The target was indole-3-glycerol phosphate synthase from Reichenbachiella.

Target sequence: MNVLDKIVQTKKEEAAYQKSVISIDDLIKSSYFDRACHSTVANLESASPYGIISEFKRKSPSKGIINDKVDVAEVAKGYCQAGASAISILTDQDYFGGSIEDLQRARKHMTCPVLRKDFIIDEYQIYKTKAIGADLMLLIAAILTKEDIVKFTDLAHKLGLEVLLEIHNEEEFNEGYYDAVDILGVNNRDLKRFKTTIQNSIDLAKILPQDQLKISESGISSTKEMDILAAEGYKGFLIGEQFMKHVDPANELKKFMTTQWAQR

Starting minibinder sequence: GDDDMDSEEGKRLRRLLLEIARAEGVAITEEDIRRFIYLMKRQPGLDPEESARALVAIRRRVAEMIAAMSQEELELLDALLSNE

All structures were predicted, and the effects of mutations were computed from the modelled interface rather than measured.

The first variant carried R34K in helix 3 of the binder, where the arginine formed a salt bridge with target E101. Predicted affinity was essentially unchanged, and the starting design remained the parent sequence. Lysine made the same salt bridge, suggesting that either positive side chain could serve here.

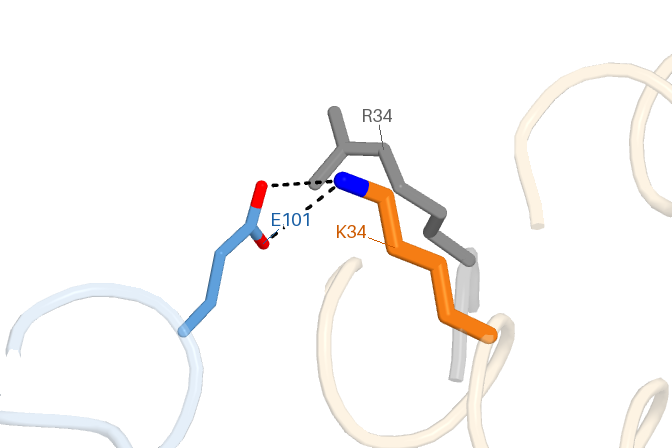
Binder mutation R34K beside target E101, with the old side chain in gray, the new one in orange and target residues in blue. Dashes in these pictures mark polar contacts in a single prediction; only those that persist from model to model count as bonds in the text.

The next variant combined Q43R, at a loop position with no steady target contact, and R59K, at a helix 4 arginine that paired with target D94. It outperformed the parent sequence in silico, and both mutations were carried forward. Binder R43 formed a salt bridge with target D26 and a hydrogen bond to the V21 backbone, while binder K59 kept the bridge to D94 and also packed against it. This comparison alone could not assign the gain to either mutation.

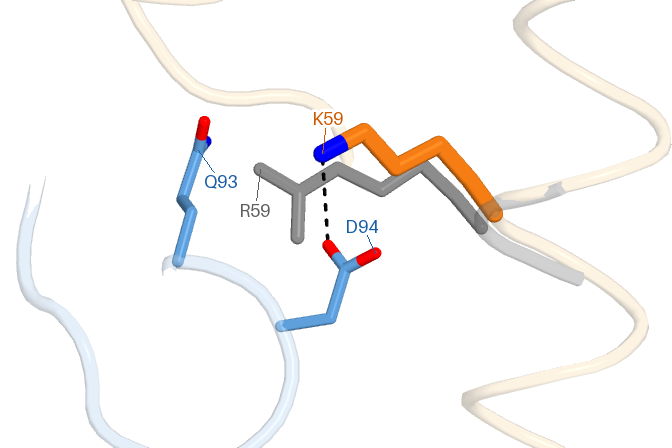
Binder mutation R59K with target Q93 and D94.

L46G removed a loop leucine that rested on target V21. It was paired with E84R at the binder's C terminus, where the glutamate lay against target R189, T196 and S218 and made backbone hydrogen bonds to S218, G240, E241 and Q242. Predicted affinity hardly moved, and neither mutation was kept. G46 had no steady contact, and R84 lost the glutamate's interactions and sat near the like charges of target K63 and R189. Binder M40 took up contact with V21, but the contacts did not fully explain why these losses were tolerated.

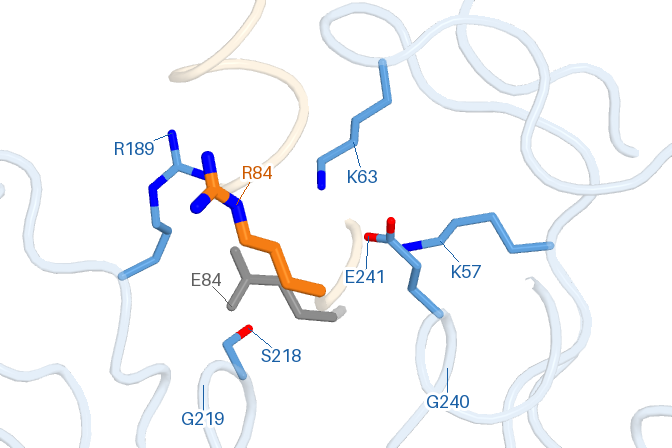
Binder mutation E84R among target residues including K63, R189, S218 and E241.

Q71E altered a helix 5 glutamine that hydrogen-bonded to the backbone of target S62. The mutation was expected neither to help nor to hurt, and the parent sequence stood. Glutamate, which lacks the amide's hydrogen bond donor, made no lasting contact, so the original bond probably contributed little.

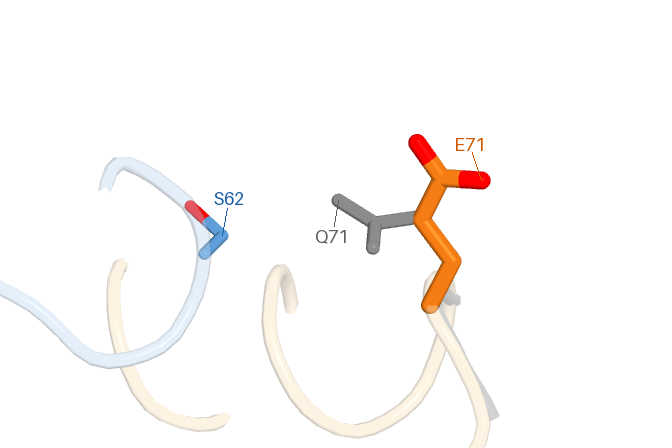
Binder mutation Q71E near target S62.

Further along helix 5, D78F replaced an aspartate that hydrogen-bonded to target S60 and S62, including the S62 backbone, and through its own backbone to target R189. Predicted affinity decreased, and the mutation was dropped. Phenylalanine lay against S60 and R189 but made none of these bonds. The target's serine-containing loop likely needed a hydrogen bond acceptor, and a new salt bridge from binder E75 to R189 apparently did not compensate.

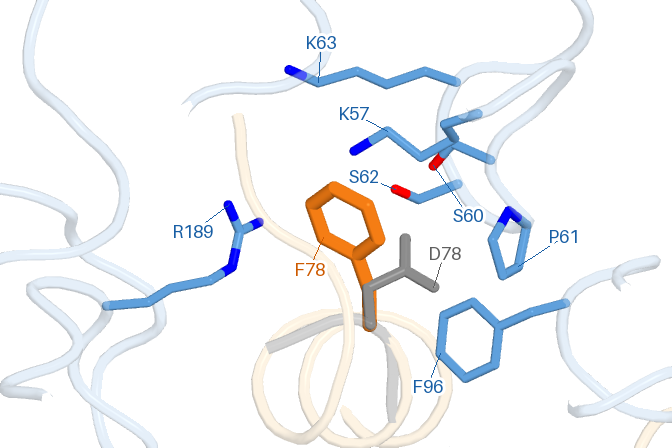
Binder mutation D78F with target S60, S62, R189 and their neighbours.

E72S shortened a helix 5 side chain that leaned on target F194. The variant performed about as well as the parent sequence in silico and was not adopted. Serine had no steady contact, and binder L55 also lost touch with target Y17, which suggested that neither interaction was essential.

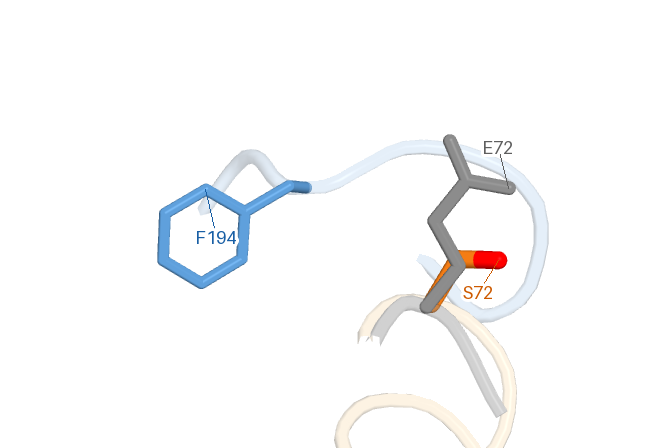
Binder mutation E72S beside target F194.

R61P and L77F were introduced together. Binder R61, in helix 4, formed a salt bridge with target E13, and binder L77, in helix 5, sat among target I7, P61, Y95, F96 and F119. Predicted affinity was far lower, and the pair was discarded. Proline lost the salt bridge, whereas phenylalanine touched the same residues as leucine. Proline, lacking a backbone NH, may have disrupted the helix, or the larger ring may have crowded the hydrophobic pocket; the two effects were not separated.

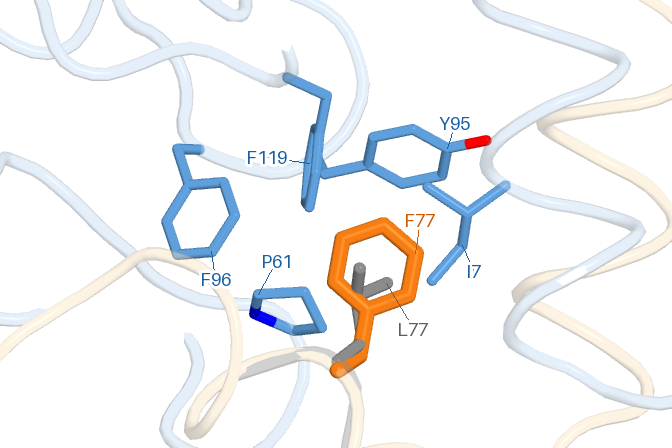
Binder mutation L77F amid target I7, P61, Y95, F96 and F119.

Another variant combined D78L and L81G in helix 5. The aspartate bonded to target S60 and S62, while the leucine nestled against target L90, F96, K117, D118 and F119. The pair was expected to reduce affinity sharply and was not kept. The binder could no longer be placed on the target with confidence, so no new contacts could be assigned. Loss of the serine bonds, loss of a buried leucine and the flexibility of glycine within a helix were all plausible causes.

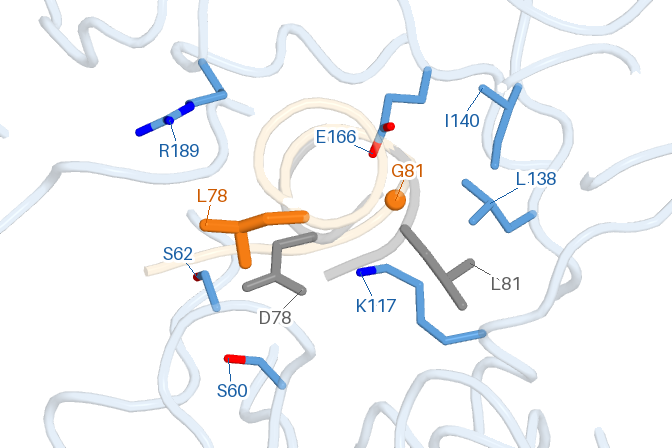
Binder mutations D78L and L81G with target residues including S60, S62, K117 and L138.

R43G removed the loop arginine that reached target D26 and the V21 backbone. Predicted affinity stayed about the same, and the parent sequence retained R43. Glycine made neither interaction, so both appeared dispensable. By inference, R59K was the likelier source of the earlier gain from Q43R and R59K together.

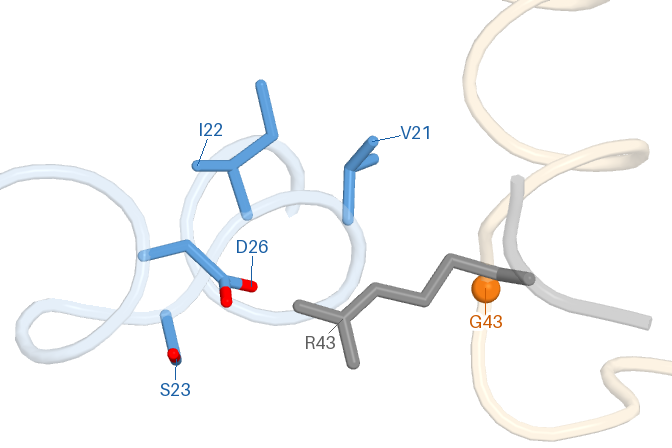
Binder mutation R43G near target V21, I22, S23 and D26.

E73Y and L80N changed two helix 5 residues, a glutamate that touched target V3 and a leucine enclosed by target L4, F119, I143 and L191. The variant underperformed severely in silico and was set aside. The prediction gave no reliable arrangement of the complex. Placing a polar amide in the leucine's hydrophobic site seemed the more probable cause, although the tyrosine was not tested alone.

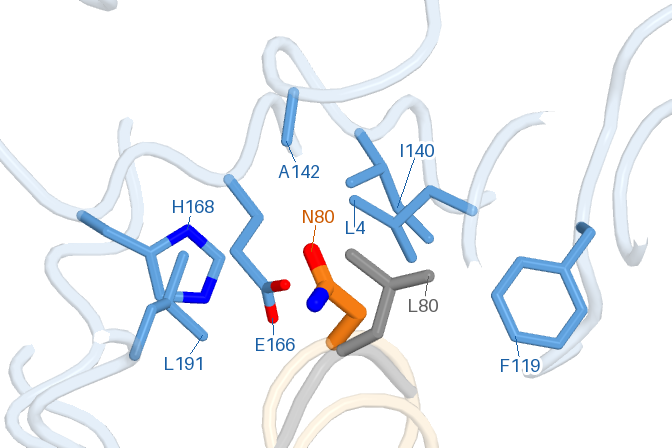
Binder mutation L80N with target L4, F119, L191 and surrounding residues.

L46Y, at the loop leucine on target V21, was combined with A79H in helix 5, where the alanine touched target R189 and its backbone bonded to target H168 and N187. There was no clear change in predicted affinity, and neither was carried forward. Tyrosine only grazed target S20. Histidine kept the R189 contact and the backbone bond to N187 but lost the bond to H168. Nearby, binder E75 traded its contact with target F194 for a salt bridge with R189, so gains and losses may have balanced.

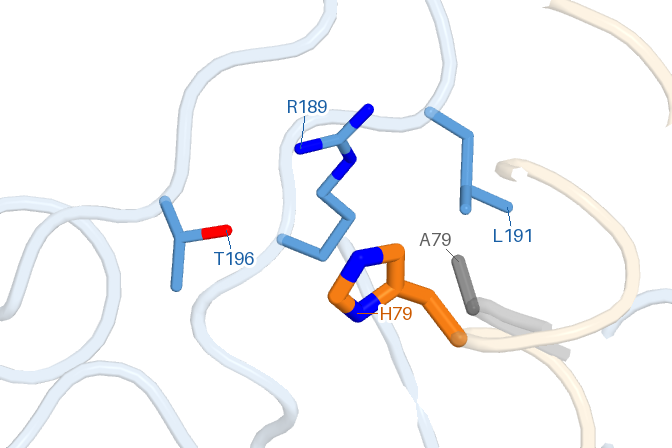
Binder mutation A79H beside target R189, L191 and T196.

R43Q reverted the loop arginine that engaged target V21 and D26, and M65E replaced a helix 4 methionine lying across target K6, I7, T10 and Y95. Together they were expected to hurt binding, and the parent sequence was kept. Q43 held only the bond to the V21 backbone, while E65 exchanged the methionine's packing for hydrogen bonds to T10 and Y95. Because binder position 43 had tolerated glycine, M65E was the likelier cause. Its hydrogen bonds probably did not repay the lost nonpolar contact and the cost of partly burying a charge.

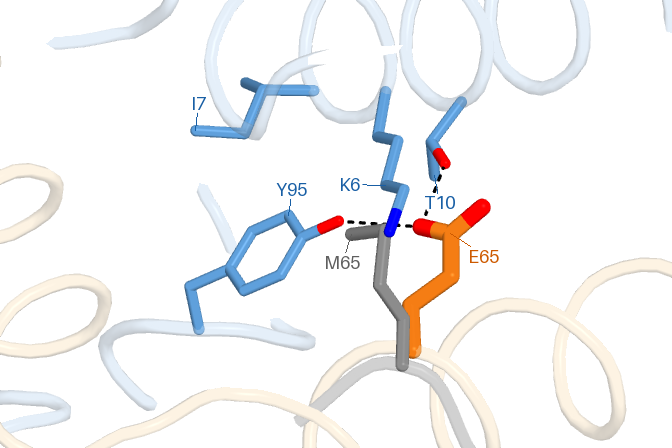
Binder mutation M65E with target K6, I7, T10 and Y95.

The same arginine, with its links to target V21 and D26, was changed in a variant carrying R43L and L74K. The original L74, in helix 5, rested on target P61 and S62. Predicted affinity was lower, and both mutations were dropped. L43 packed against target V21 and I22, and K74 still touched P61 and S62, but binder Q71 and E75 lost their contacts with S62. Lysine may have suited this target loop less well than leucine, though a cost from R43L could not be excluded.

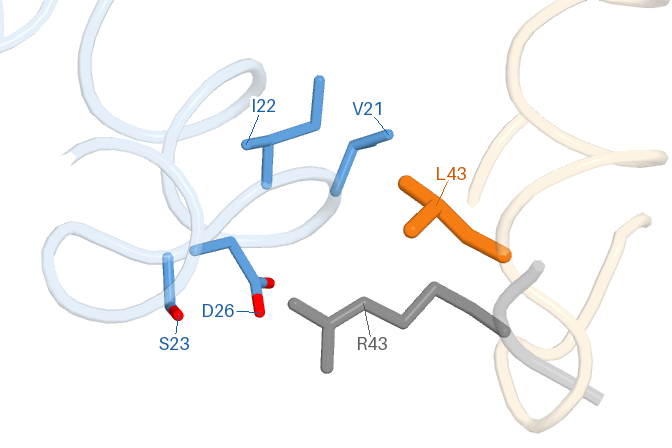
Binder mutation R43L beside target V21, I22, S23 and D26.

D78E lengthened the aspartate that bonded to target S60 and S62, and L80P replaced the leucine held by target L4, F119, I143 and L191. This variant underperformed the parent sequence in silico and was not retained. E78 preserved the serine hydrogen bonds and added a salt bridge with target R189, whereas P80 touched only target I140. The loss therefore more likely came from proline, which vacated the leucine's site and may have distorted helix 5.

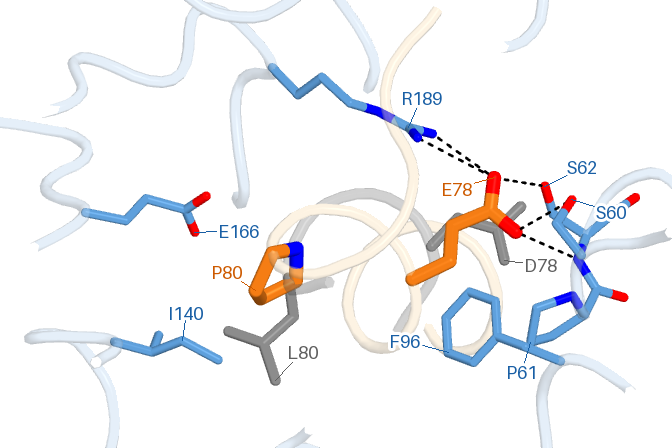
Binder mutations D78E and L80P with target residues including S60, S62, I140 and R189.

R35D reversed the charge of a helix 3 arginine that lay close to target K128. Predicted affinity increased greatly, and the variant became the parent sequence. D35 packed against target V21, and its neighbours in the binder gained contacts as well: T29 with target Q93, E31 with the backbone of target E101, and Y38 with V21. Binder I58 and E84 lost packing against target Y17 and T196, respectively. Removing the repulsion between two positive side chains probably let helix 3 settle against the target.

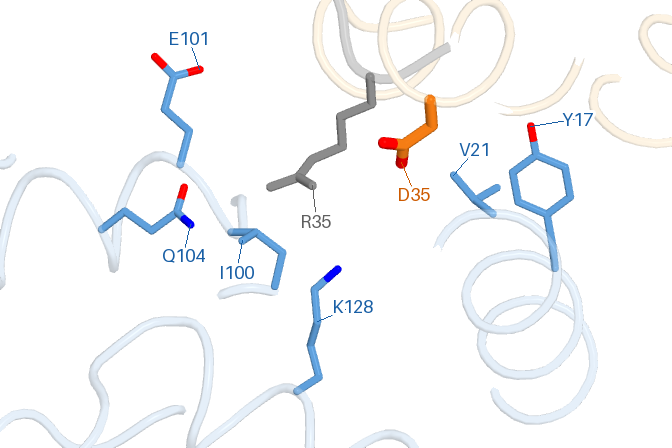
Binder mutation R35D with target V21, E101, K128 and nearby residues.

D35Q then changed that aspartate on target V21, together with I66D at a helix 4 isoleucine that packed against target Y95. Predicted affinity decreased steeply, so the parent sequence kept D35 and I66. Q35 only brushed V21, and binder E31 lost its contacts with target I100 and E101. D66 remained against Y95, placing a carboxylate where a hydrophobic side chain had been. Both a loosened helix 3 and this chemical mismatch could have contributed.

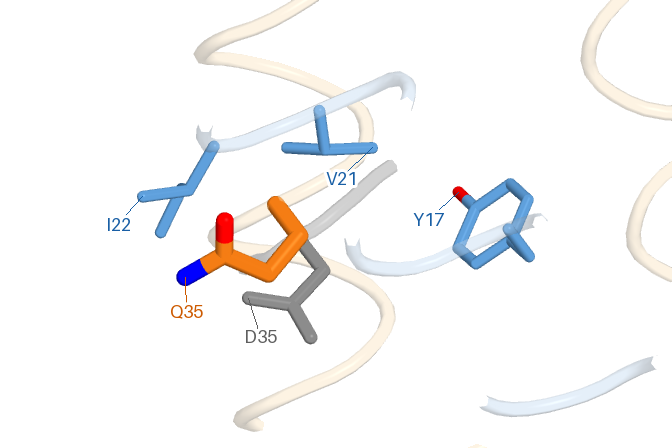
Binder mutation D35Q near target Y17, V21 and I22.

I58M and I66L replaced two helix 4 isoleucines, the first in marginal contact with target E13 and Y17 and the second against target Y95. The pair was expected to enhance affinity and was kept. M58 packed against target E13, E14 and Y17, while L66 maintained the Y95 contact. The longer, flexible methionine may have reached the target helix more easily, but neither mutation was tested alone.

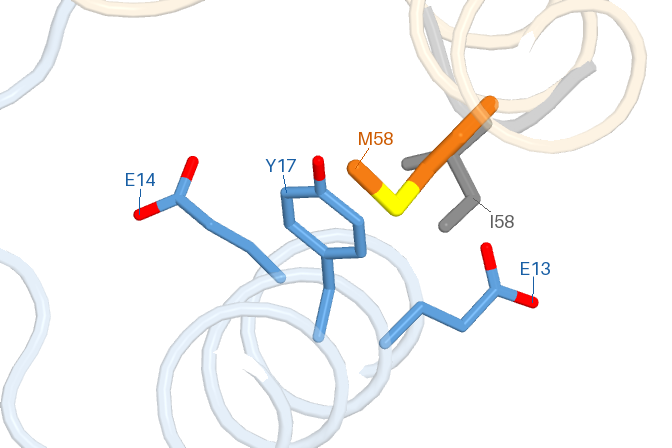
Binder mutation I58M with target E13, E14 and Y17.

The best design overall carried R35D, Q43R, I58M, R59K and I66L. It far outperformed the starting design in silico, and its interface was predicted with confidence.

Final sequence: GDDDMDSEEGKRLRRLLLEIARAEGVAITEEDIRDFIYLMKRRPGLDPEESARALVAMKRRVAEMLAAMSQEELELLDALLSNE

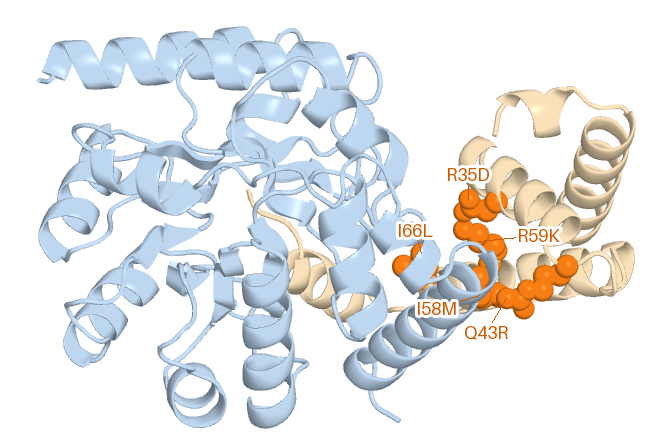
The final complex, with the target in pale blue, the binder in pale orange and side chains that differ from the start as orange spheres.

Taken together, the predictions favored a binder anchored by helix 5. Binder L77, L80 and L81 filled a largely hydrophobic site around target L4, F96 and F119, and binder L74 covered target P61. Every variant that changed one of these leucines had lower predicted affinity, although each also carried a second mutation. Binder position 78 was best served by a hydrogen bond acceptor such as aspartate, facing target S60 and S62. Binder S82 and N83 added hydrogen bonds to target residues including K57, K117 and E217, but their importance was not tested.

Along helix 4, the predictions favored nonpolar side chains, with methionine at binder positions 58 and 65 against the target's N-terminal helix and leucine or isoleucine at 66 against target Y95. Lysine appeared to suit position 59, opposite target D94. In helix 3, aspartate was strongly preferred to arginine at position 35, near target K128. Binder positions 34, 43, 46, 71, 72, 79 and 84 each tolerated at least one substitution, so a visible contact was not always an important one. The predictions argued against a positive charge at position 35 and an aromatic ring at 78 and, less directly, against charged or polar residues at the hydrophobic contacts and proline or glycine within the interface helices.